# Reading the interface of a minibinder for a TIGR00725 family protein

The starting design is an 87-residue minibinder that lays its first two helices against a largely helical surface of its target, a TIGR00725 family protein.

Target sequence: MQIAVIGRGDCSDEEYDMARSVGRLIAEAAGTVCCGGLGGVMEAVSRGAREAGGTTVGILPDTGDGNPYLDVIIRTGMGHARNVILVQSADAVIAVGGGYGTLSEIAVALKIGKPVYGLSTWKIDGVRACATPEEAVSLAVRAGRPSRPSRSPQGRGGPS

Starting binder sequence: SPGEPLTPGVFAEAREVFAEVAAAFSDPDDLIDVLAIMFKQGLKVVENEEQMETLKRVAVEALMDHGWSREEGRENVKRALEKVAAQ

Structure prediction before any mutation:
């Protein structure tokens, strides 16, 4: 399960702490954190996930190394266009904070049909406003699960 | 509402945001759908006609920076606003 976390690169301390909790909770739920790989919310969520033993994926706009808490670094060199890759790769999206870059990523996620959960972010039709990191992660993890049981043993039970 | 009041600095940030969307979508129907979401939020914080015209102009200019003609940019913005109004 892959959860995209979006937010400002120059976030407040409060946003940082919230994103760090989100990252920890995703990892505790056995989810993979996906982010833009830079600072602020992206760094905080990567840090929280790694501290809990989770996997972190950064999808970078450039060819740099990103924040120090990434396990997988995808150097797209695509600038802003990399956000479509981030959102399309996600089973669900958690938005932290109300920056304008966050608004555009939310709009992309809603257009692509991804479930979006918000923590202290824009009040937008289609975004589920959450009061706590625990609520946001619980909902995101549930929304990201397939609606059906595993198909592998049932749909393809023949030996190869 | 977490939407911030529109200021000159906010319009500069809005231009970068429109540029991001323009870079991500080459299909005008997809672009128009995303622009409509963004305008719906922007219309909640626009205080007067001058701010509204500035927001529309900023969007067109960002689209022009990413391969849309002025006429195409104006049409995409117009259709996005029509989509908002139909809701």

Binder helix 1 meets target Tyr100, Ser104, His80 and Asn83. Helix 2 covers target Leu103, Ala107 and Ile124 and forms salt bridges with Lys111 and Asp125, while binder loops reach target Trp122 and Val108. All structures and outcomes here are computed predictions, untested by experiment.

Each mutant is made from, and compared with, the current lead, initially the starting design. All substitutions are in the binder.

## Aspartate 30 to proline, isoleucine 37 to valine

What do these helix 2 substitutions do?

Prediction: The mutant scores far below the lead. Binder Asp30 normally pairs with target Lys111, and Ile37 rests on target Ala107. The mutant cannot be placed reliably, but proline removes the charge and may disturb the helix.

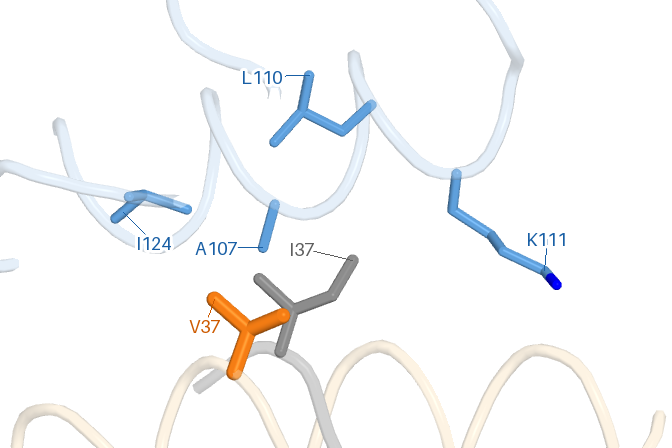
Isoleucine 37 to valine, with the old side chain gray, the new one orange, and target residues including Ala107 and Ile124 blue. Each close-up shows one of several predicted models, with close polar atoms joined by dashes; a bond that most other predictions lack is treated as absent in the text.

## Alanine 24 to arginine, isoleucine 37 to leucine

How does this pair, spanning both helices, fare?

Prediction: It makes a much poorer predicted binder, with no dependable pose. Binder Ala24 only grazes target Val84, a nonpolar neighbor that may not suit arginine. Leucine also reshapes the side chain facing target Ala107, so either could be responsible.

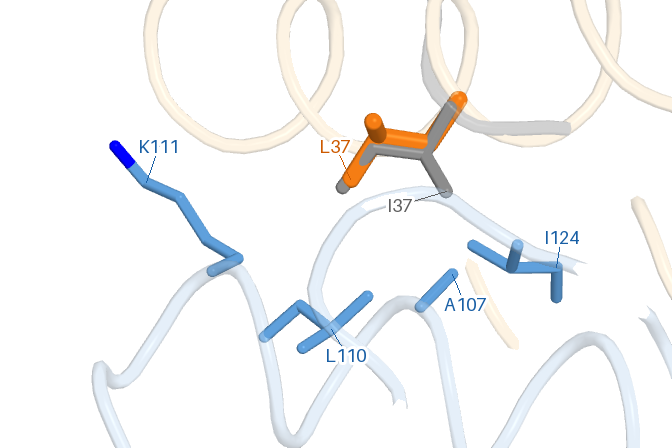
Isoleucine 37 to leucine, overlaid on the lead's pose beside target Ala107 and Leu110.

## Glutamate 20 to isoleucine, glutamine 41 to isoleucine

What if two polar helix residues become hydrophobic?

Prediction: The change is predicted to destabilize the complex. Binder Glu20 hydrogen-bonds to target Asn83 and Ser104, while Gln41 lies against target Leu103 and Ile124. Isoleucine's side chain cannot hydrogen-bond, a possible cost, though the new arrangement is uncertain.

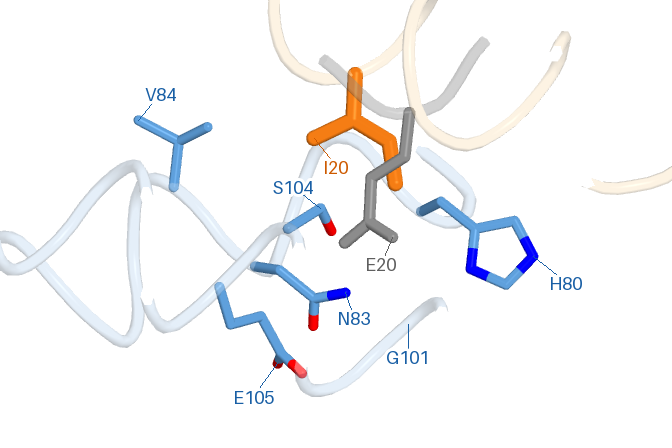
Glutamate 20 to isoleucine near target His80, Asn83 and Ser104.

## Isoleucine 37 to tyrosine, lysine 44 to aspartate

How does helix 2 respond to a ring and a charge reversal?

Prediction: This mutant scores below the lead. Tyrosine may be too bulky beside target Ala107, and aspartate cannot donate the hydrogen bond that binder Lys44 gives target Lys123's backbone. Without a trustworthy pose, both explanations are tentative.

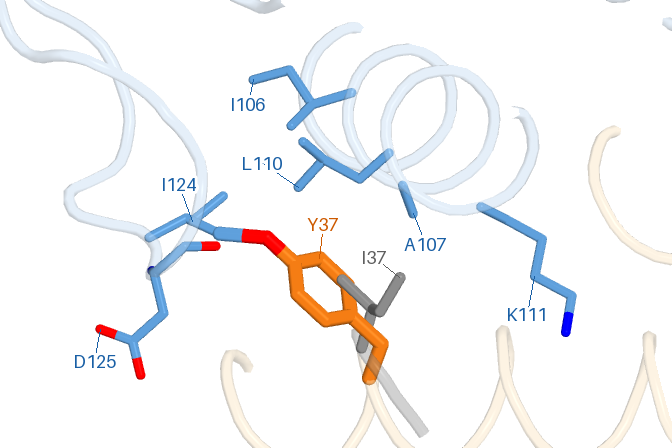
Isoleucine 37 to tyrosine near target Ala107, Leu110 and Ile124.

## Proline 2 to phenylalanine, arginine 79 to glutamate

What follows from changing the opening loop and helix 4?

Prediction: The score is essentially unchanged, and the lead stays. Binder Pro2 sits against target Thr121 and Trp122, whereas phenylalanine merely brushes Trp122. Binder position 79 makes no lasting target contact with either side chain.

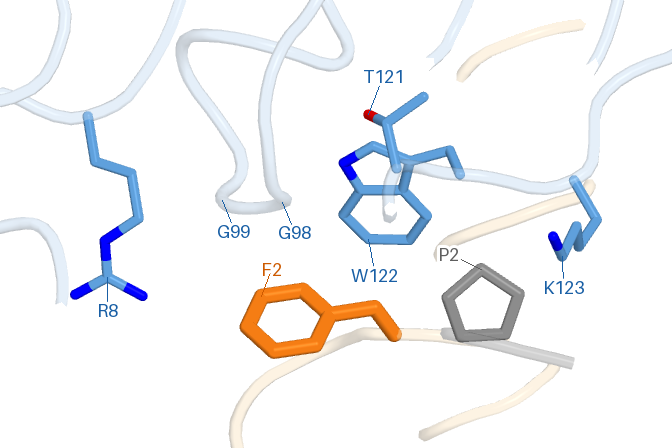
Proline 2 to phenylalanine near target Thr121 and Trp122.

## Proline 2 to valine, phenylalanine 25 to isoleucine

What do branched side chains do at these loop positions?

Prediction: They give a poorer predicted binder, whose placement is unclear. Binder Pro2's packing on target Thr121 and Trp122 seemed dispensable in the previous mutant, so suspicion falls on losing the Phe25 ring from target Val108, although that change is not isolated.

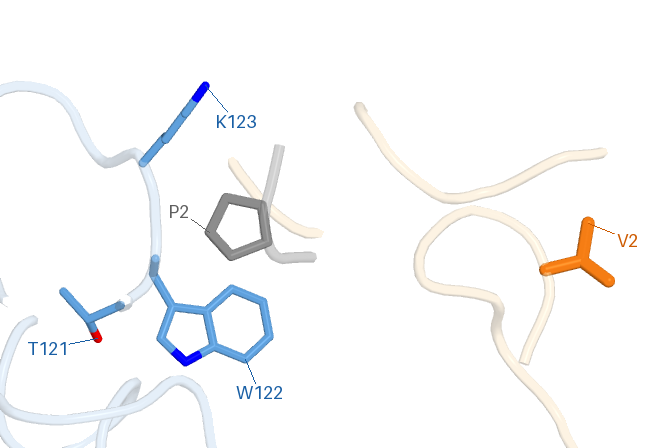
Proline 2 to valine, superimposed on the lead's pose near target Thr121 and Trp122.

## Valine 17 to alanine, alanine 24 to isoleucine

What happens when bulk shifts along helix 1?

Prediction: The mutant scores far above the start and becomes the current lead. Binder Ile24 nestles against target Val84 and Val108, a hydrophobic patch that alanine hardly reached. Binder Ala17 keeps target Tyr100 but leaves Ser104, while binder Glu13 and Ala14 gain contacts with Tyr100. Filling one gap while trimming elsewhere may seat the helix better.

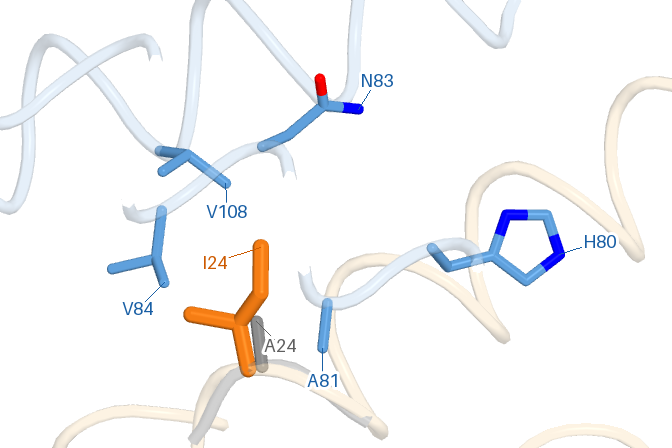
Alanine 24 to isoleucine near target Val84 and Val108.

## Isoleucine 24 to tryptophan, phenylalanine 25 to glutamate

How does this pair fare where helix 1 ends?

Prediction: It is predicted to destabilize the complex greatly. Binder Trp24 retains target Val84 and Val108 and adds Ile112, but Glu25 abandons phenylalanine's contacts with target Val108 and Lys111. Losing that nonpolar cover plausibly outweighs the extra reach.

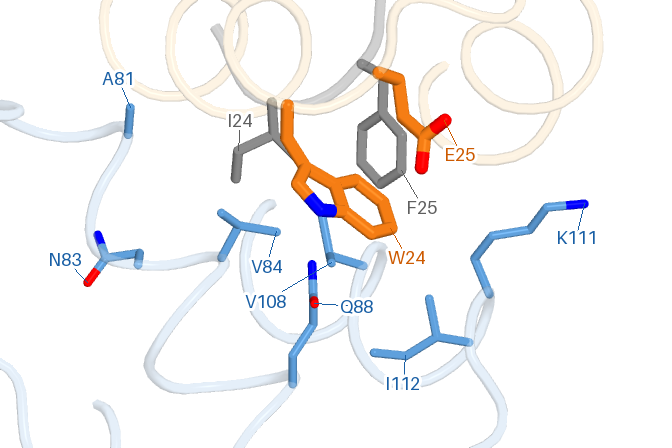
Isoleucine 24 to tryptophan and phenylalanine 25 to glutamate near target Val84, Val108 and Lys111.

## Glutamate 20 to histidine, glutamine 41 to histidine

What does a histidine on each interface helix do?

Prediction: The result is a better predicted binder, and both substitutions carry forward. Binder His20 preserves the hydrogen bonds to target Asn83 and Ser104 without placing a negative charge beside Glu105. That relief may help, though it was not enough in the earlier double-isoleucine mutant. Binder His41 keeps target Ile124 and the Lys123 backbone but leaves Leu103 and Trp122.

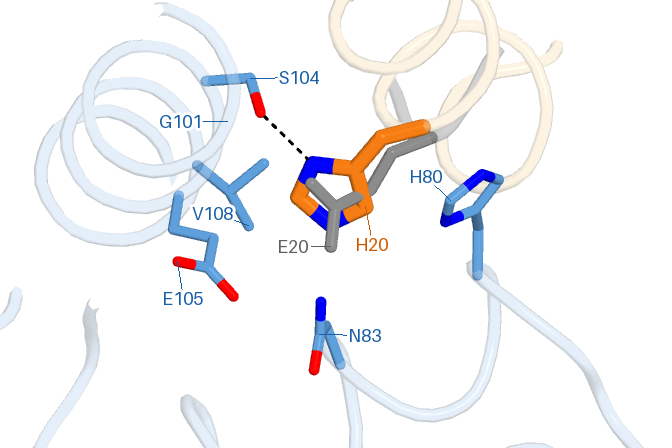
Glutamate 20 to histidine near target Asn83, Ser104 and Glu105.

## Alanine 17 to leucine, aspartate 33 to asparagine

What if helix 1 gains bulk and helix 2 sheds a charge?

Prediction: The mutant scores far below the lead and has no reliable pose. Leucine may crowd target Tyr100 where alanine fitted, and asparagine cannot reproduce aspartate's salt bridge to target Lys111.

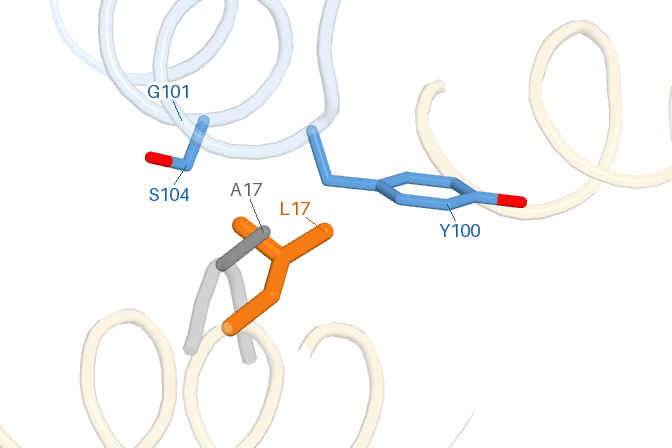
Alanine 17 to leucine near target Tyr100, Gly101 and Ser104.

## Alanine 14 to isoleucine, glycine 42 to isoleucine

What comes of enlarging a small residue on each helix?

Prediction: The pair is predicted to stabilize the complex, giving a new lead. Binder Ile14 meets target Tyr100, as alanine did. Binder Ile42 packs against target Tyr100 and Leu103, where glycine offered a backbone hydrogen bond to the tyrosine; binder Glu4's backbone now supplies one. Fuller burial of the ring is a likely benefit.

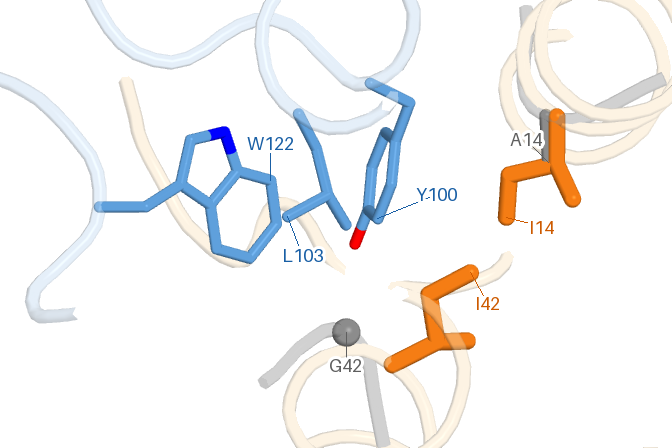
Glycine 42 to isoleucine and alanine 14 to isoleucine near target Tyr100, Leu103 and Trp122.

## Glycine 3 to aspartate, histidine 20 to serine

How do a loop acid and a smaller helix 1 residue fare?

Prediction: They score level with the lead, which stays. Binder Ser20 keeps target His80 and the Asn83 hydrogen bond but loses Ser104 and Glu105, suggesting that histidine's full reach is optional. Binder Asp3 drops glycine's glancing contacts.

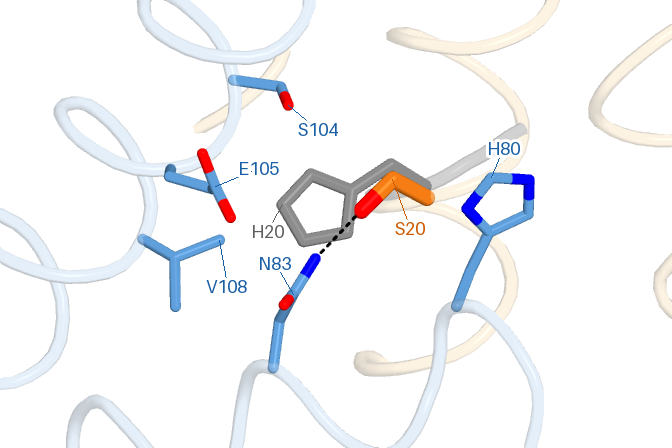
Histidine 20 to serine near target His80, Asn83 and Ser104.

## Valine 21 to arginine, aspartate 30 to threonine

What if both helices shift toward positive charge?

Prediction: This is a far poorer predicted binder. Binder Thr30 touches target Lys111 without aspartate's salt bridge. Binder Arg21 adds target Val108 to valine's Ser104 contact, while neighboring His20 loses target Asn83. Lost charge pairing or crowding could each contribute.

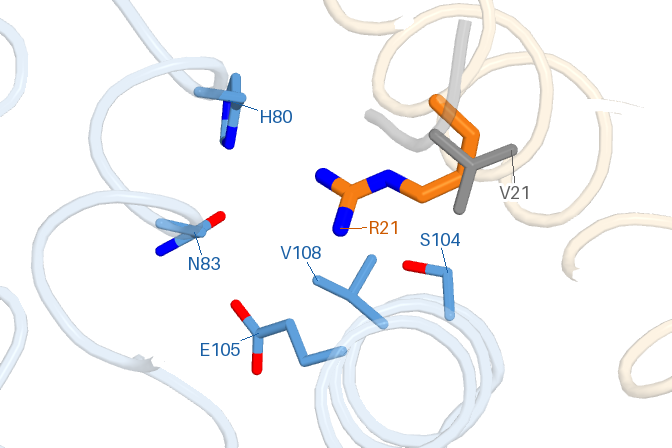
Valine 21 to arginine near target Asn83, Ser104 and Val108.

## Glutamate 4 to phenylalanine, isoleucine 42 to valine

What results from adding a loop ring and trimming helix 2?

Prediction: Predicted stability hardly moves, and neither substitution is kept. Binder Phe4 retains the backbone hydrogen bond to target Tyr100 and adds packing against Arg8, Gly99 and Tyr100. Binder Val42 holds target Tyr100 but loses Leu103, so the effects may cancel.

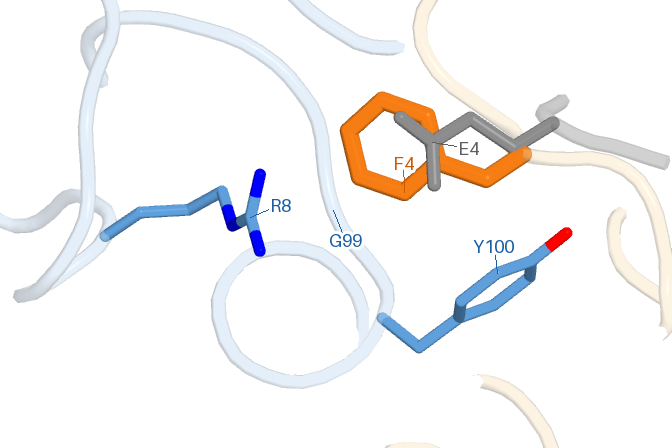
Glutamate 4 to phenylalanine near target Arg8, Gly99 and Tyr100.

## Valine 34 to tryptophan, isoleucine 37 to leucine

What does reshaping helix 2's nonpolar face do?

Prediction: It is predicted to destabilize the complex severely. Both positions still meet target Ala107, and tryptophan adds Leu110. However, binder Asp30 and Asp33 stop packing against target Lys111, and binder Val21 leaves target Ser104, suggesting that the new shapes wedge the surfaces apart.

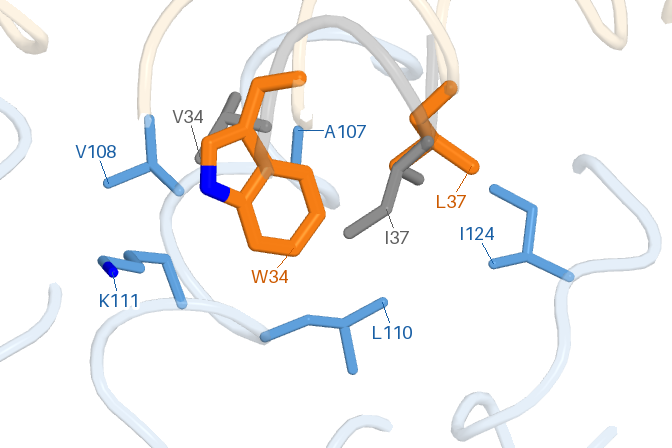
Valine 34 to tryptophan and isoleucine 37 to leucine near target Ala107, Leu110 and Lys111.

## Glycine 3 to glutamate, glutamate 13 to glutamine

What if a negative charge moves from helix 1 to the opening loop?

Prediction: The mutant roughly ties the lead and is not kept. Binder Gln13 loses glutamate's salt bridge to target Arg8 and its hold on Tyr100. Possibly compensating, binder Glu4 pairs with Arg8, and Glu3 settles against target Trp122, which glycine only skimmed.

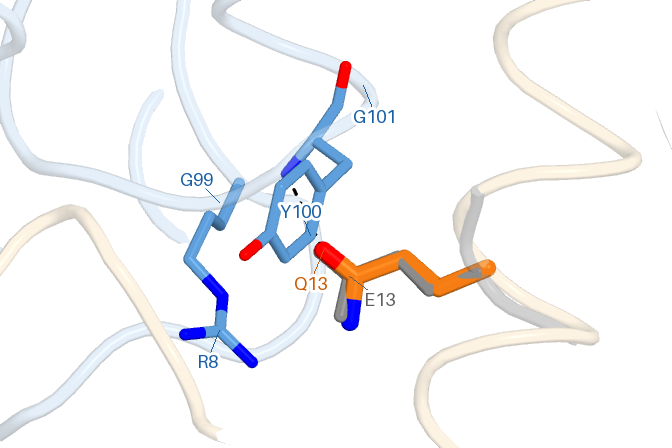
Glutamate 13 to glutamine near target Arg8 and Tyr100.

## Phenylalanine 25 to arginine, methionine 38 to tyrosine

How do a loop charge and a helix 2 ring fare together?

Prediction: They score far below the lead. Binder Tyr38 keeps methionine's contacts with target Leu103 and Ser104 and hydrogen-bonds to Tyr100's backbone. Binder Arg25 lets go of target Val108 and Lys111, as glutamate did, again suggesting that phenylalanine matters.

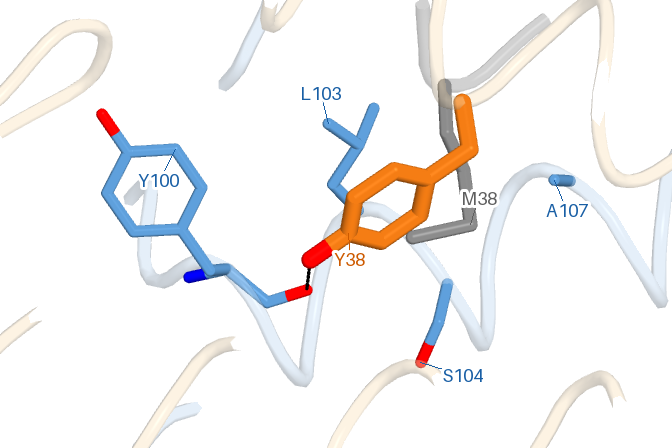
Methionine 38 to tyrosine near target Tyr100, Leu103 and Ser104.

## Histidine 20 to phenylalanine, histidine 41 to glutamine

What happens when both interface histidines are replaced?

Prediction: The mutant is a comparable predicted binder, and the lead stands. Binder Phe20 trades hydrogen bonds for packing that extends to target Ala81 and Val108, while Gln41 regains its bond to target Lys123's backbone. Side-chain hydrogen bonds at binder position 20 thus appear replaceable.

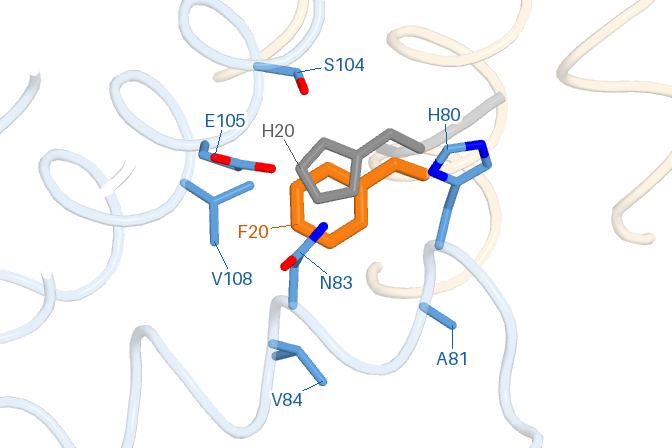
Histidine 20 to phenylalanine near target His80, Ala81, Asn83 and Val108.

## The final design and what the target wants

The best design scores far above the start and carries Ile14, Ala17, His20, Ile24, His41 and Ile42.

Final binder sequence: SPGEPLTPGVFAEIREAFAHVAAIFSDPDDLIDVLAIMFKHILKVVENEEQMETLKRVAVEALMDHGWSREEGRENVKRALEKVAAQ

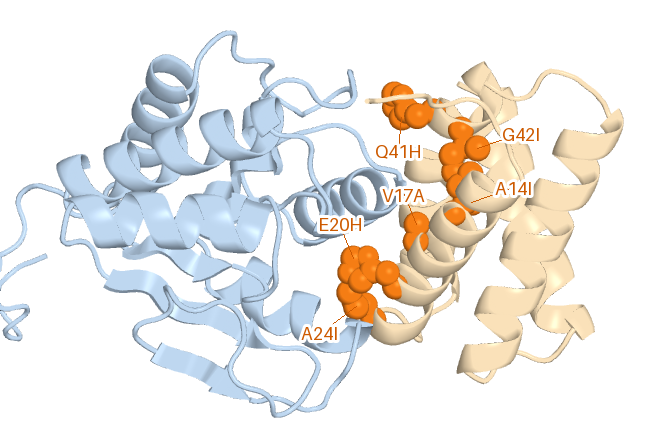
The final complex, with the target pale blue, the binder pale orange and side chains that differ from the start as orange spheres.

Because substitutions come in pairs, individual preferences are inferences. The predictions favor branched hydrophobic residues at binder positions 14 and 42 around target Tyr100, and at 24 against target Val84 and Val108, together with a small residue at 17. They favor keeping binder Phe25 over target Val108, Val34 and Ile37 against target Ala107, and the acids at 30 and 33 beside target Lys111.

Binder position 20, near target Glu105, accepts histidine, serine or phenylalanine, and 41 takes histidine or glutamine, although isoleucine at both scores lower. The opening loop is comparatively tolerant. The predictions argue against charged side chains at binder positions 21, 24 and 25, extra bulk at 17, 34 and 37, and removing the acids that face target Lys111.